The target is the ribosomal subunit interface protein from Candidatus Parcubacteria bacterium.

Target sequence, which may be one domain of the protein: MKIKFEKKYLNINPEQFMQREAGYAHIHSHHTNKYSFVRRMTRDHYPRFHVYVKSNDEMIEIDLHLDQKQTSYEGNHAHNAEYEGEQVEQEVARLKGLLNEIYKRQK

Starting nanobody, numbered sequentially along the chain shown: QVQLVESGGGLVQVGGSLRLSCVVSGSVPNFYWMGWYRQAPGKRREMVADITGGGTTDYAGSVKGRFTISRDNAKKTSYLQMNNVKPEDTGVYYCRLITPDVYWGQGTQVTVSS

A model of the two together, with the target as the first chain:
């Protein structure tokens, strides 16, 4: 899922926001040579939220997905789909809530 | 405190149009996102559309090209224009503000009949 918003109304540093406000850890993939952000749902390494951020002169985009173990749910897809959909939607709402607090302070 | 009041629901024929409204009242914090969600019988509540204070929209794939979200910031009102409605659009439609405190309306019923 993607969170898109205008820099004109909500001008933040997205890397600082993800780490300092949202509690994400910054990571680097040697395979892709890309930086991203993760937040564990449990004490286990997975499942976890995974975020890429991008921006241009006008917009910031936070691209969120849930990382699952590749074989965690062999033969049982129904629980994973409901779990994945609801938790992603809840995390998006949490992030938008944090962004809304910043928006309130800038006004 | 904060109240969200949906209106404009009702019975609509397949292929028809309906416009929903949501008015935010009370002691209202500055809010950046307004959204519409729906729930069909026996299904979980799902996102339909949302819109930022700056006018950036997002839609569920099932409604893209048929529904249009808009807002009037001065009136603290969001609109959902539903065009070319289908039977699967039947459900209770909820308005939502996304702030640290999540606010929901009571919902308005939309029933698509053939």
């Amino acid at each position: 899922m993607k969170i898109k918003f205008e820099k004109k109304y909500l001008n933040i540093n997205p890397e600082q926001f993800m780490q300092r406000e949202a509690g994400y850890a910054h990571i680097h993939s040697h395979h892709t040579n890309k930086y991203s952000f993760v937040r564990r749902m449990t004490r286990d390494h997975y499942p976890r939220f995974h975020v890429y951020v991008k921006s241009n002169d006008e917009m910031i985009e936070i691209d969120l997905h849930l990382d699952q173990k590749q074989t965690s749910y062999e033969g049982n897809h129904a629980h994973n789909a409901e779990y994945e959909g609801e938790q992603v939607e809840q995390e998006v709402a949490r992030l938008k809530g944090l962004l809304n607090e910043i928006y309130k302070r800038q006004k | 405190q904060v109240q969200l009041v949906e209106s404009g629901g009702g019975l609509v024929q397949v292929g028809g149009s309906l416009r929903l409204s949501c008015v935010v009242s009370g002691s209202v914090p500055n809010f950046y996102w307004m959204g519409w969600y729906r729930q069909a019988p026996g299904k979980r509540r799902e996102m339909v559309a949302d819109i930022t204070g700056g006018g950036t929209t997002d839609y569920a794939g099932s409604v893209k090209g048929r529904f249009t979200i808009s807002r009037d910031n001065a009136k603290k009102t969001s609109y959902l224009q539903m065009n070319n409605v289908k039977p699967e659009d039947t459900g209770v439609y909820y308005c939502r503000l996304i702030t640290p405190d999540v606010y929901w309306g009571q919902g308005t019923q939309v029933t698509v009949s053939s």

Every structure described here, and every gain, loss or neutral result, is a computational estimate and not a laboratory measurement.

Here T99G is predicted to lower binding. Position 99 lies in CDR3, where the binder's Thr99 makes only slight contact with the target's Asn100. Gly99 keeps that faint contact and adds an equally faint one with the target's Gly97, so the contacts do not explain the loss. One possibility is that glycine, having no side chain, leaves the loop more flexible. The starting design remains the template.

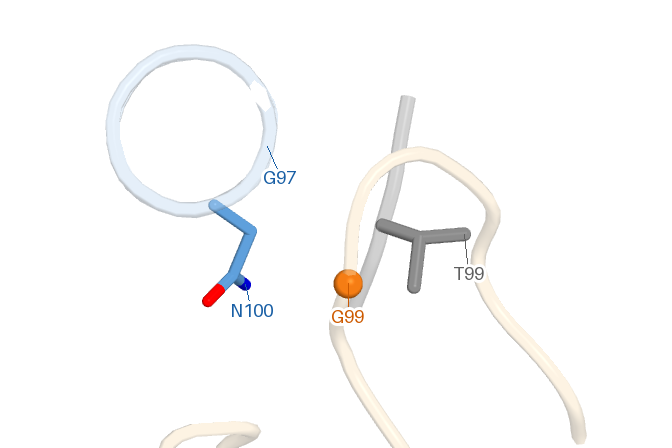
T99G in close-up, with the old side chain in gray, the new one in orange and the target's Gly97 and Asn100 in blue. These views use one predicted model apiece and draw its polar contacts as dashes; the text goes by what most predictions agree on, which may be fewer bonds.

A change is made to the binder: F31H/T56E. The predicted outcome for binding is a steep decline. Phe31, in CDR1, lightly touches the target's Asn100 and Tyr103. Thr56, in CDR2, does more: it hydrogen-bonds to the target's Glu6 through both backbone and side chain, and rests against Met59. With both substitutions in place the binder cannot be positioned reliably, so there are no new contacts to interpret. Histidine is smaller and more polar than phenylalanine, and glutamate brings a negative charge close to the target's own Glu6. Either might be costly, but the pair does not show which matters. The template is unchanged.

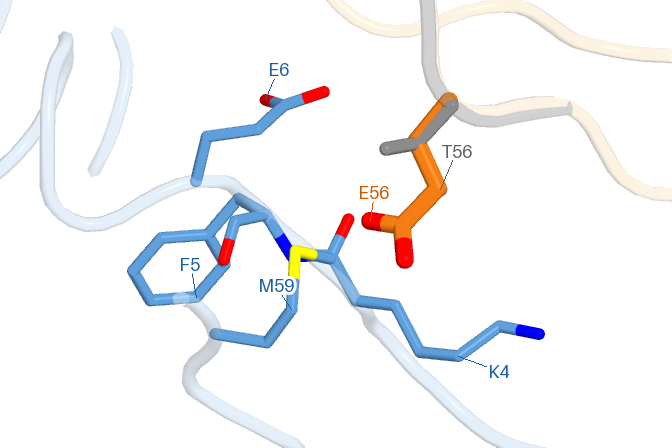
T56E, with the variant laid onto the earlier design's pose, near the target's Lys4, Phe5, Glu6 and Met59.

If P100L is introduced into the binder, binding to the target is predicted to improve. Position 100 is in CDR3, and both the old proline and the new leucine lie against the target's Glu101. The partner is the same, so the contacts alone do not account for the gain. Leucine's longer, more flexible nonpolar side chain may simply fill the space better. P100L is carried forward, and the template now has Leu100.

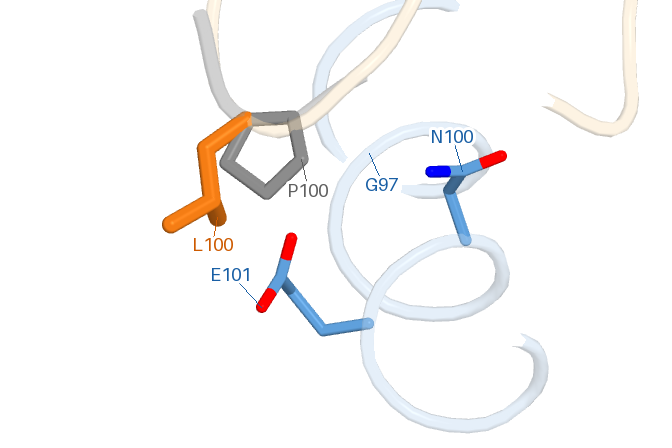
P100L in close-up, with the target's Gly97, Asn100 and Glu101.

The binder with T99G, now tested beside Leu100, is predicted to underperform the template by a wide margin. In this template Thr99 grazes the target's Gly97 and Asn100, whereas Gly99 holds no lasting contact. The larger change is in CDR1, where the binder's Tyr32 loses its packing against the target's Phe5 and Tyr9 and its hydrogen bond to Glu6. A more flexible CDR3 might disturb its neighbors in this way, though that is an inference. The substitution is dropped.

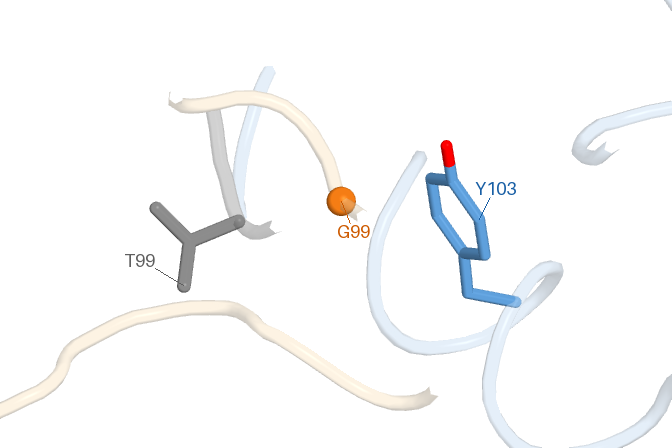
T99G, with the old binder laid onto the new pose, beside the target's Tyr103.

The binder bearing D50R/R96K is predicted to perform far below the template. In the template, Asp50 of CDR2 forms a salt bridge with the target's Lys96, while the binder's own Arg96, in CDR3, sits near that same lysine with a like charge. After the change, the binder settles in a different pose: Arg50 lies close to the target's Lys8, another like charge, and the binder's Lys96 forms a salt bridge with the target's Glu6. The new attraction does not make up for the overall loss. Reversing the charge at position 50 removes a favorable pairing, which probably contributes, but the two substitutions are not separated. The template stands.

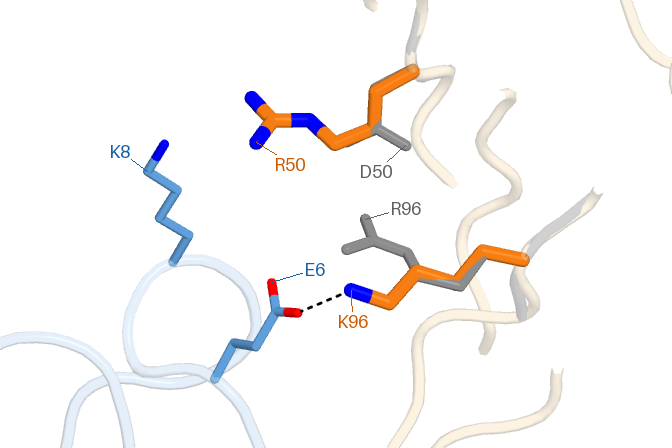
D50R and R96K, with the old binder laid onto the new pose, near the target's Glu6 and Lys8.

Here G54E/L100A is predicted to lower binding. Gly54, in CDR2, makes slight contact with the target's Glu6 and Tyr9; Glu54 lies against Tyr9. At position 100, alanine still rests against the target's Glu101 and gains a backbone hydrogen bond to it. Thr56 also picks up packing against Lys4. Against these gains, Tyr32 and Thr52 lose their hydrogen bonds to the target's Glu6, and Trp33 loses its contact with Leu10. A second acid beside Glu6 may unsettle that area, and alanine offers less nonpolar surface than leucine, but the round cannot divide the blame. Gly54 and Leu100 stay.

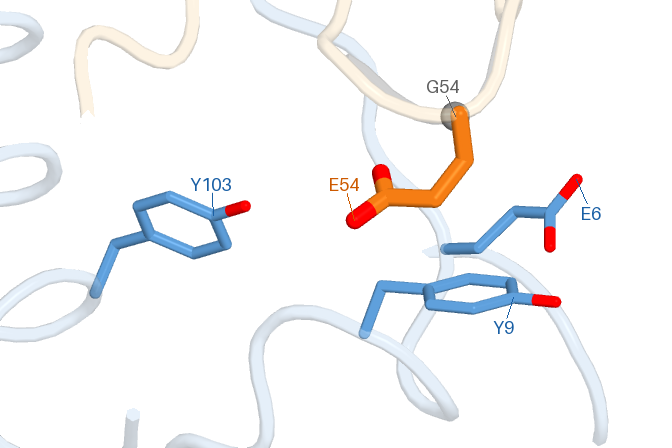
G54E in close-up, with the target's Glu6, Tyr9 and Tyr103.

A change is made to the binder: P29S/I98Q. The predicted outcome for binding is an improvement. Position 29, in CDR1, has no lasting contact with the target before or after. At position 98, in CDR3, isoleucine lies against the target's Ala93 and Lys96; glutamine keeps both contacts and adds a side-chain hydrogen bond to the backbone of Ala93. Asn30 loses its packing against Tyr103. The added polar contact may well help, since it costs none of the packing at position 98, but P29S was not tested apart from it. Both substitutions enter the template.

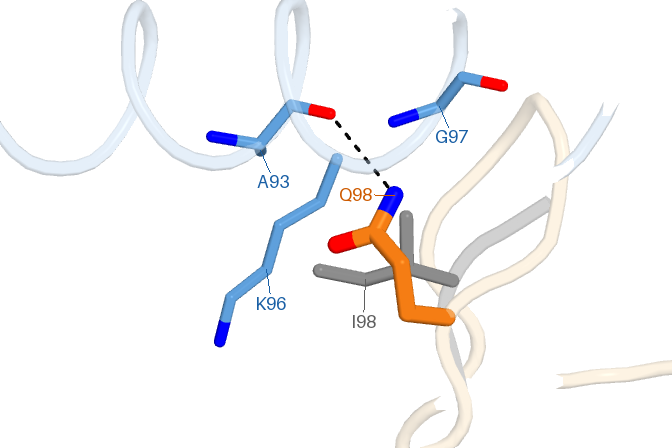
I98Q in close-up, with the target's Ala93, Lys96 and Gly97.

If F31R/T56W is introduced into the binder, binding to the target is predicted to weaken severely. Phe31 again makes slight contact with the target's Asn100 and Tyr103, while Thr56 hydrogen-bonds to Glu6 and rests against Met59. The altered binder has no dependable placement, so the fate of these contacts is unknown. Arginine replaces a nonpolar ring with a charged chain, and tryptophan is far bulkier than threonine; either could be poorly accommodated. Neither is carried forward.

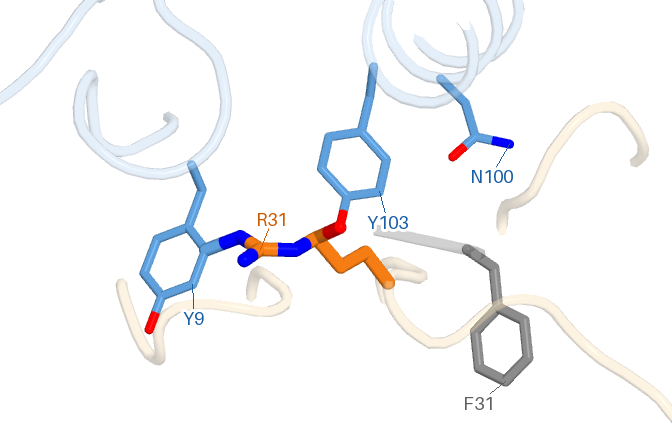
F31R in close-up, with the target's Tyr9, Asn100 and Tyr103.

The binder with N30I/T99G is predicted to match the template. In CDR1, Asn30 only grazes the target's Tyr103, while Ile30 packs against Tyr103, Lys104 and Lys107 and makes a backbone hydrogen bond to Asn100. In CDR3, Thr99 and Gly99 make the same slight contacts with Lys96, Gly97 and Asn100. The extra contacts at position 30 bring no predicted net gain. They may be offsetting a cost from glycine, but the combined test cannot show that. The template keeps Asn30 and Thr99.

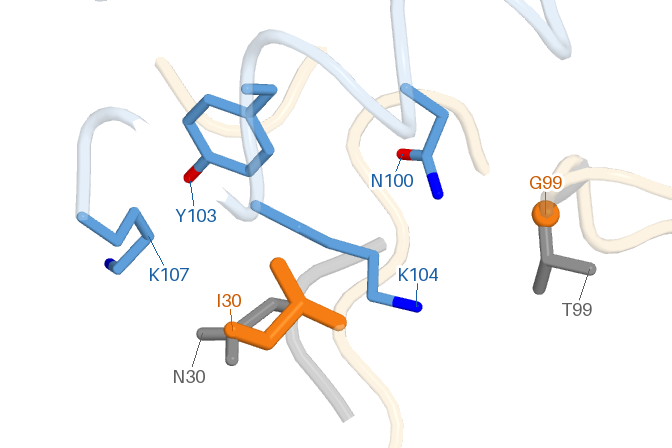
N30I and T99G in close-up, with the target's Asn100, Tyr103, Lys104 and Lys107.

The binder bearing F31W is predicted to perform like the template. Both the phenylalanine and the tryptophan at this CDR1 position lightly touch the target's Asn100 and Tyr103. One large aromatic side chain replaces another, which may be why so little changes. With no gain to keep, Phe31 remains.

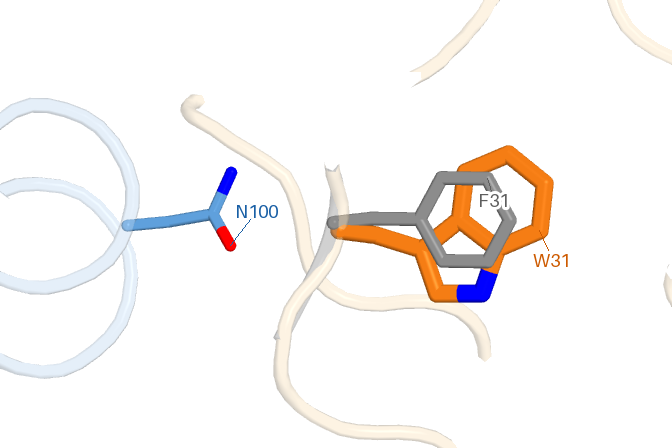
F31W in close-up, with the target's Asn100.

Here Y32R/G54R is predicted to lower binding drastically. In the current template, Tyr32 of CDR1 has no lasting contact with the target, and Gly54 of CDR2 only touches Glu6 and Tyr9. The double variant cannot be placed with confidence. An arginine near Glu6 might have been expected to find a partner, so charge alone does not explain the result; the bulk of two long, charged side chains may be part of the problem. The template is retained.

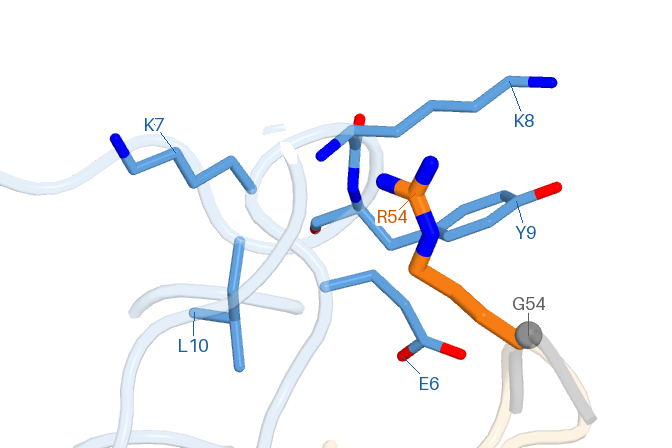
G54R, with the variant laid onto the earlier design's pose, near the target's Glu6, Lys7, Lys8, Tyr9 and Leu10.

A change is made to the binder: F31L. The predicted outcome for binding is a decline. Phe31 makes light contact with the target's Asn100 and Tyr103; Leu31 keeps only the touch on Tyr103. Neighboring Asn30 gains packing against Tyr103, but this does not rescue the design. Leucine is nonpolar but lacks an aromatic ring, and that loss is a reasonable, if unproven, explanation. Phe31 stays.

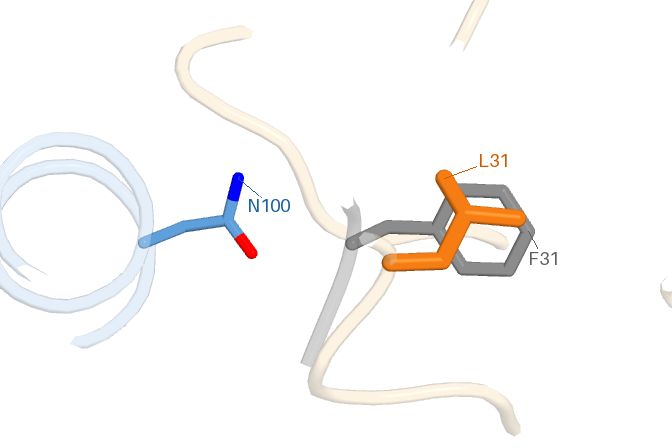
F31L in close-up, with the target's Asn100.

If N30S is introduced into the binder, binding to the target is predicted to stay about the same. Asn30 only grazes the target's Tyr103. Ser30 packs against that tyrosine and makes a backbone hydrogen bond to Asn100, yet these additions yield no predicted advantage. The contacts do not say why. The template keeps its asparagine.

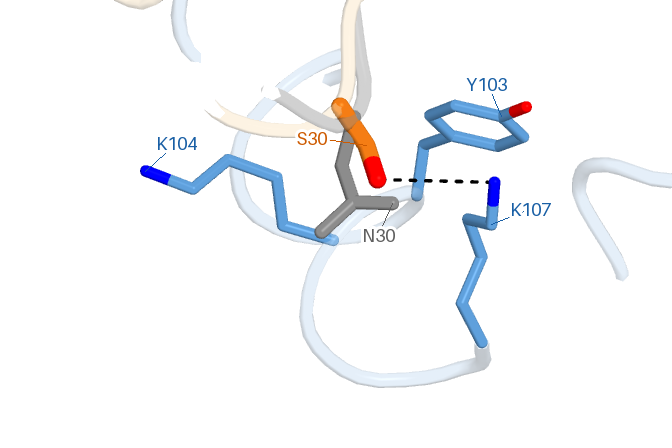
N30S in close-up, with the target's Tyr103, Lys104 and Lys107.

The binder with N30Y/Y32D is predicted to underperform the template. Both positions are in CDR1. Asn30 has its slight contact with the target's Tyr103, and Tyr32 has no lasting contact. Afterward, Tyr30 lies against Tyr9 and Asp32 brushes Asn100. The aromatic group has in effect moved from position 32 to position 30, with a small charged residue left behind, and that exchange may be unfavorable. The two effects cannot be told apart, and neither substitution is kept.

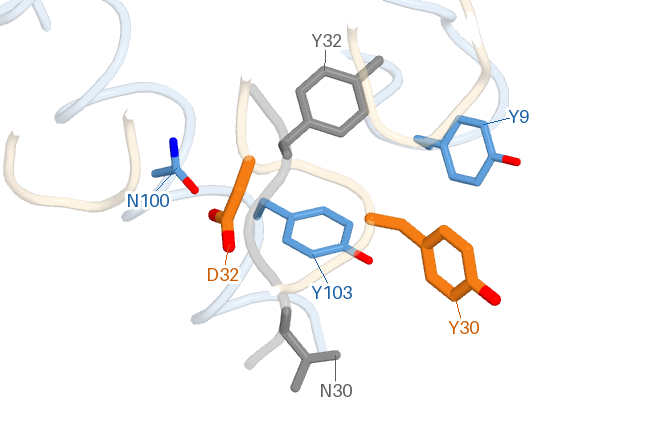
N30Y and Y32D, with the old binder laid onto the new pose, near the target's Tyr9, Asn100 and Tyr103.

The binder bearing W33Q/Q98W is predicted to perform far worse than the template. Trp33, in CDR1, packs against the target's Phe5, Lys96 and Leu99. Gln98, in CDR3, rests against Ala93 and Lys96 while its side chain hydrogen-bonds to the backbone of Ala93. Exchanging the two residue types leaves no trustworthy pose. Glutamine offers much less nonpolar surface than tryptophan at position 33, and tryptophan cannot be assumed to reproduce glutamine's hydrogen bond at position 98. Both are plausible costs, but they are not separated. The template is unchanged.

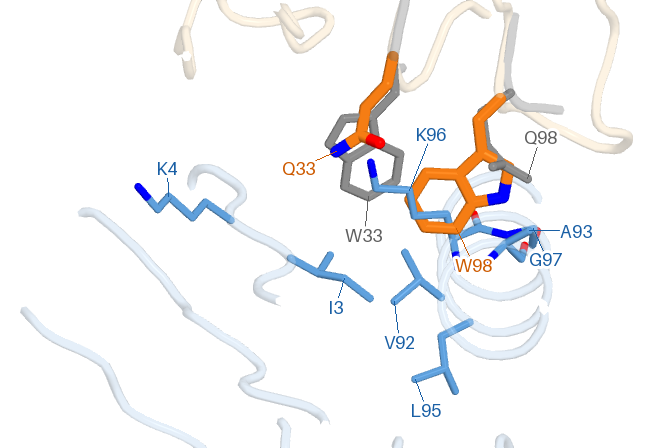
W33Q and Q98W, with the variant laid onto the earlier design's pose, near the target's Ile3, Lys4, Val92, Ala93, Leu95, Lys96 and Gly97.

Here T56D/L100I is predicted to raise binding. In CDR2, Thr56 hydrogen-bonds to the target's Glu6 and rests against Met59. Asp56 gives up that hydrogen bond, keeps Met59, and both packs against and forms a salt bridge with Lys4. In CDR3, Leu100 lies against Gly97 and Glu101, while Ile100 packs against Asn100, Glu101 and Lys104. Gly53 also gains a backbone hydrogen bond to Tyr9. Pairing aspartate with a lysine is sound charge chemistry and may contribute, as may the changed packing at position 100; the credit remains shared. Both substitutions are carried forward.

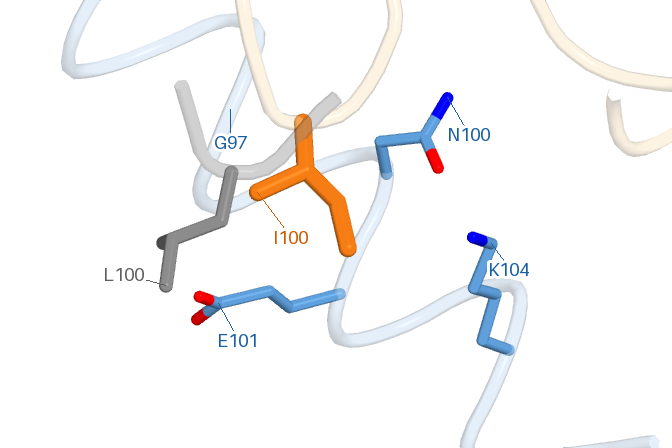
L100I in close-up, with the target's Gly97, Asn100, Glu101 and Lys104.

A change is made to the binder: S29P/Q98I. The predicted outcome for binding is a severe decline. This restores the starting residues at both positions within the newer template. Ser29 lightly touches the target's Asn100, Tyr103 and Lys104; Pro29 touches only Lys104. Gln98 loses its hydrogen bond to the backbone of Ala93 and its packing against Ala93 and Lys96, and Ile98 lies against Tyr9 instead, in a different overall pose. Isoleucine cannot make glutamine's side-chain hydrogen bond, which may matter here, though proline changed at the same time. Ser29 and Gln98 are kept.

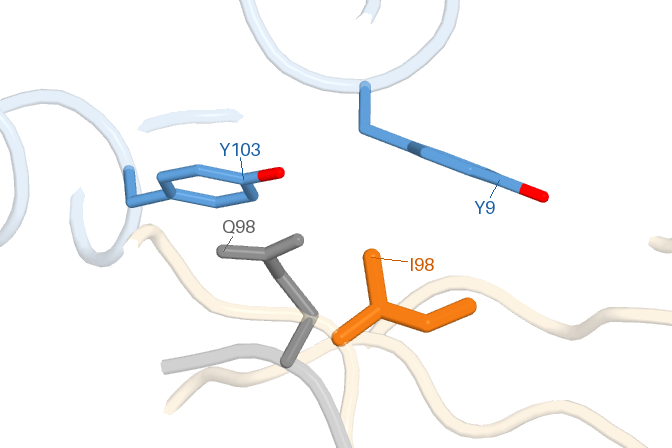
Q98I, with the old binder laid onto the new pose, near the target's Tyr9 and Tyr103.

The overall best is therefore the template that carries P29S, T56D, I98Q and P100I relative to the starting nanobody. It is predicted to bind far better than the start.

Final nanobody sequence: QVQLVESGGGLVQVGGSLRLSCVVSGSVSNFYWMGWYRQAPGKRREMVADITGGGDTDYAGSVKGRFTISRDNAKKTSYLQMNNVKPEDTGVYYCRLQTIDVYWGQGTQVTVSS

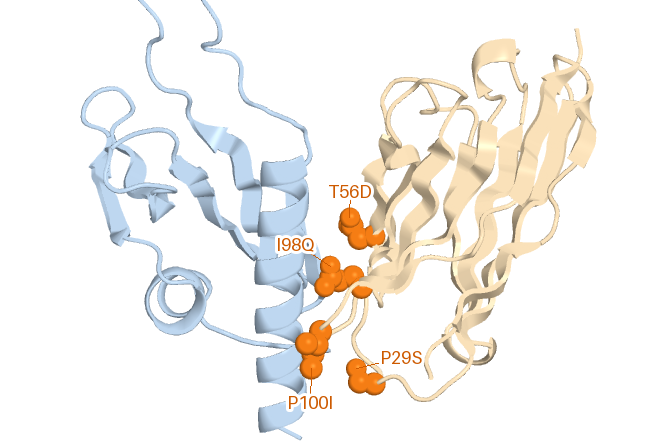
The whole final complex, with the target in pale blue, the binder in pale orange and the side chains that differ from the start as orange spheres.

In the final modelled interface, CDR1 supplies the aromatic contacts. Phe31 packs against the target's Phe5, Tyr9, Leu10, Leu99, Asn100 and Tyr103, and Trp33 against Phe5, Lys96 and Leu99. At position 31 the predictions favor a large aromatic residue: tryptophan holds steady and leucine is worse, while histidine and arginine appear only in failed pairs. Trp33 is best kept, although its one replacement was tested alongside another change. Position 30 is more tolerant, with serine neutral on its own.

CDR2 supplies charge and polarity. Asp50 faces the target's Lys96, and the predictions favor keeping that acid, with the caution that its reversal was tested in a pair. Asp56 suits Lys4, but Glu56 failed in combination with F31H, so a negative charge alone is no guarantee. Gly54 is best left small, since both larger, charged replacements came in losing pairs. Thr52 adds a hydrogen bond to Glu6.

In CDR3, position 98 favors glutamine, which combines packing against Ala93 and Lys96 with a hydrogen bond to the backbone of Ala93. Isoleucine and tryptophan fared worse there, always with a partner substitution. Position 100 favors a branched nonpolar side chain: leucine improves on proline by itself, and isoleucine belongs to a further improving pair. Thr99 is safer than glycine, which lost twice alone and was neutral only beside N30I.

Overall, the predictions favor an aromatic CDR1, acids placed opposite the target's Lys4 and Lys96, and a CDR3 that joins nonpolar packing to a well-placed hydrogen bond. They advise against trading the aromatic residues for small or charged ones, adding bulk at position 54, or loosening position 99.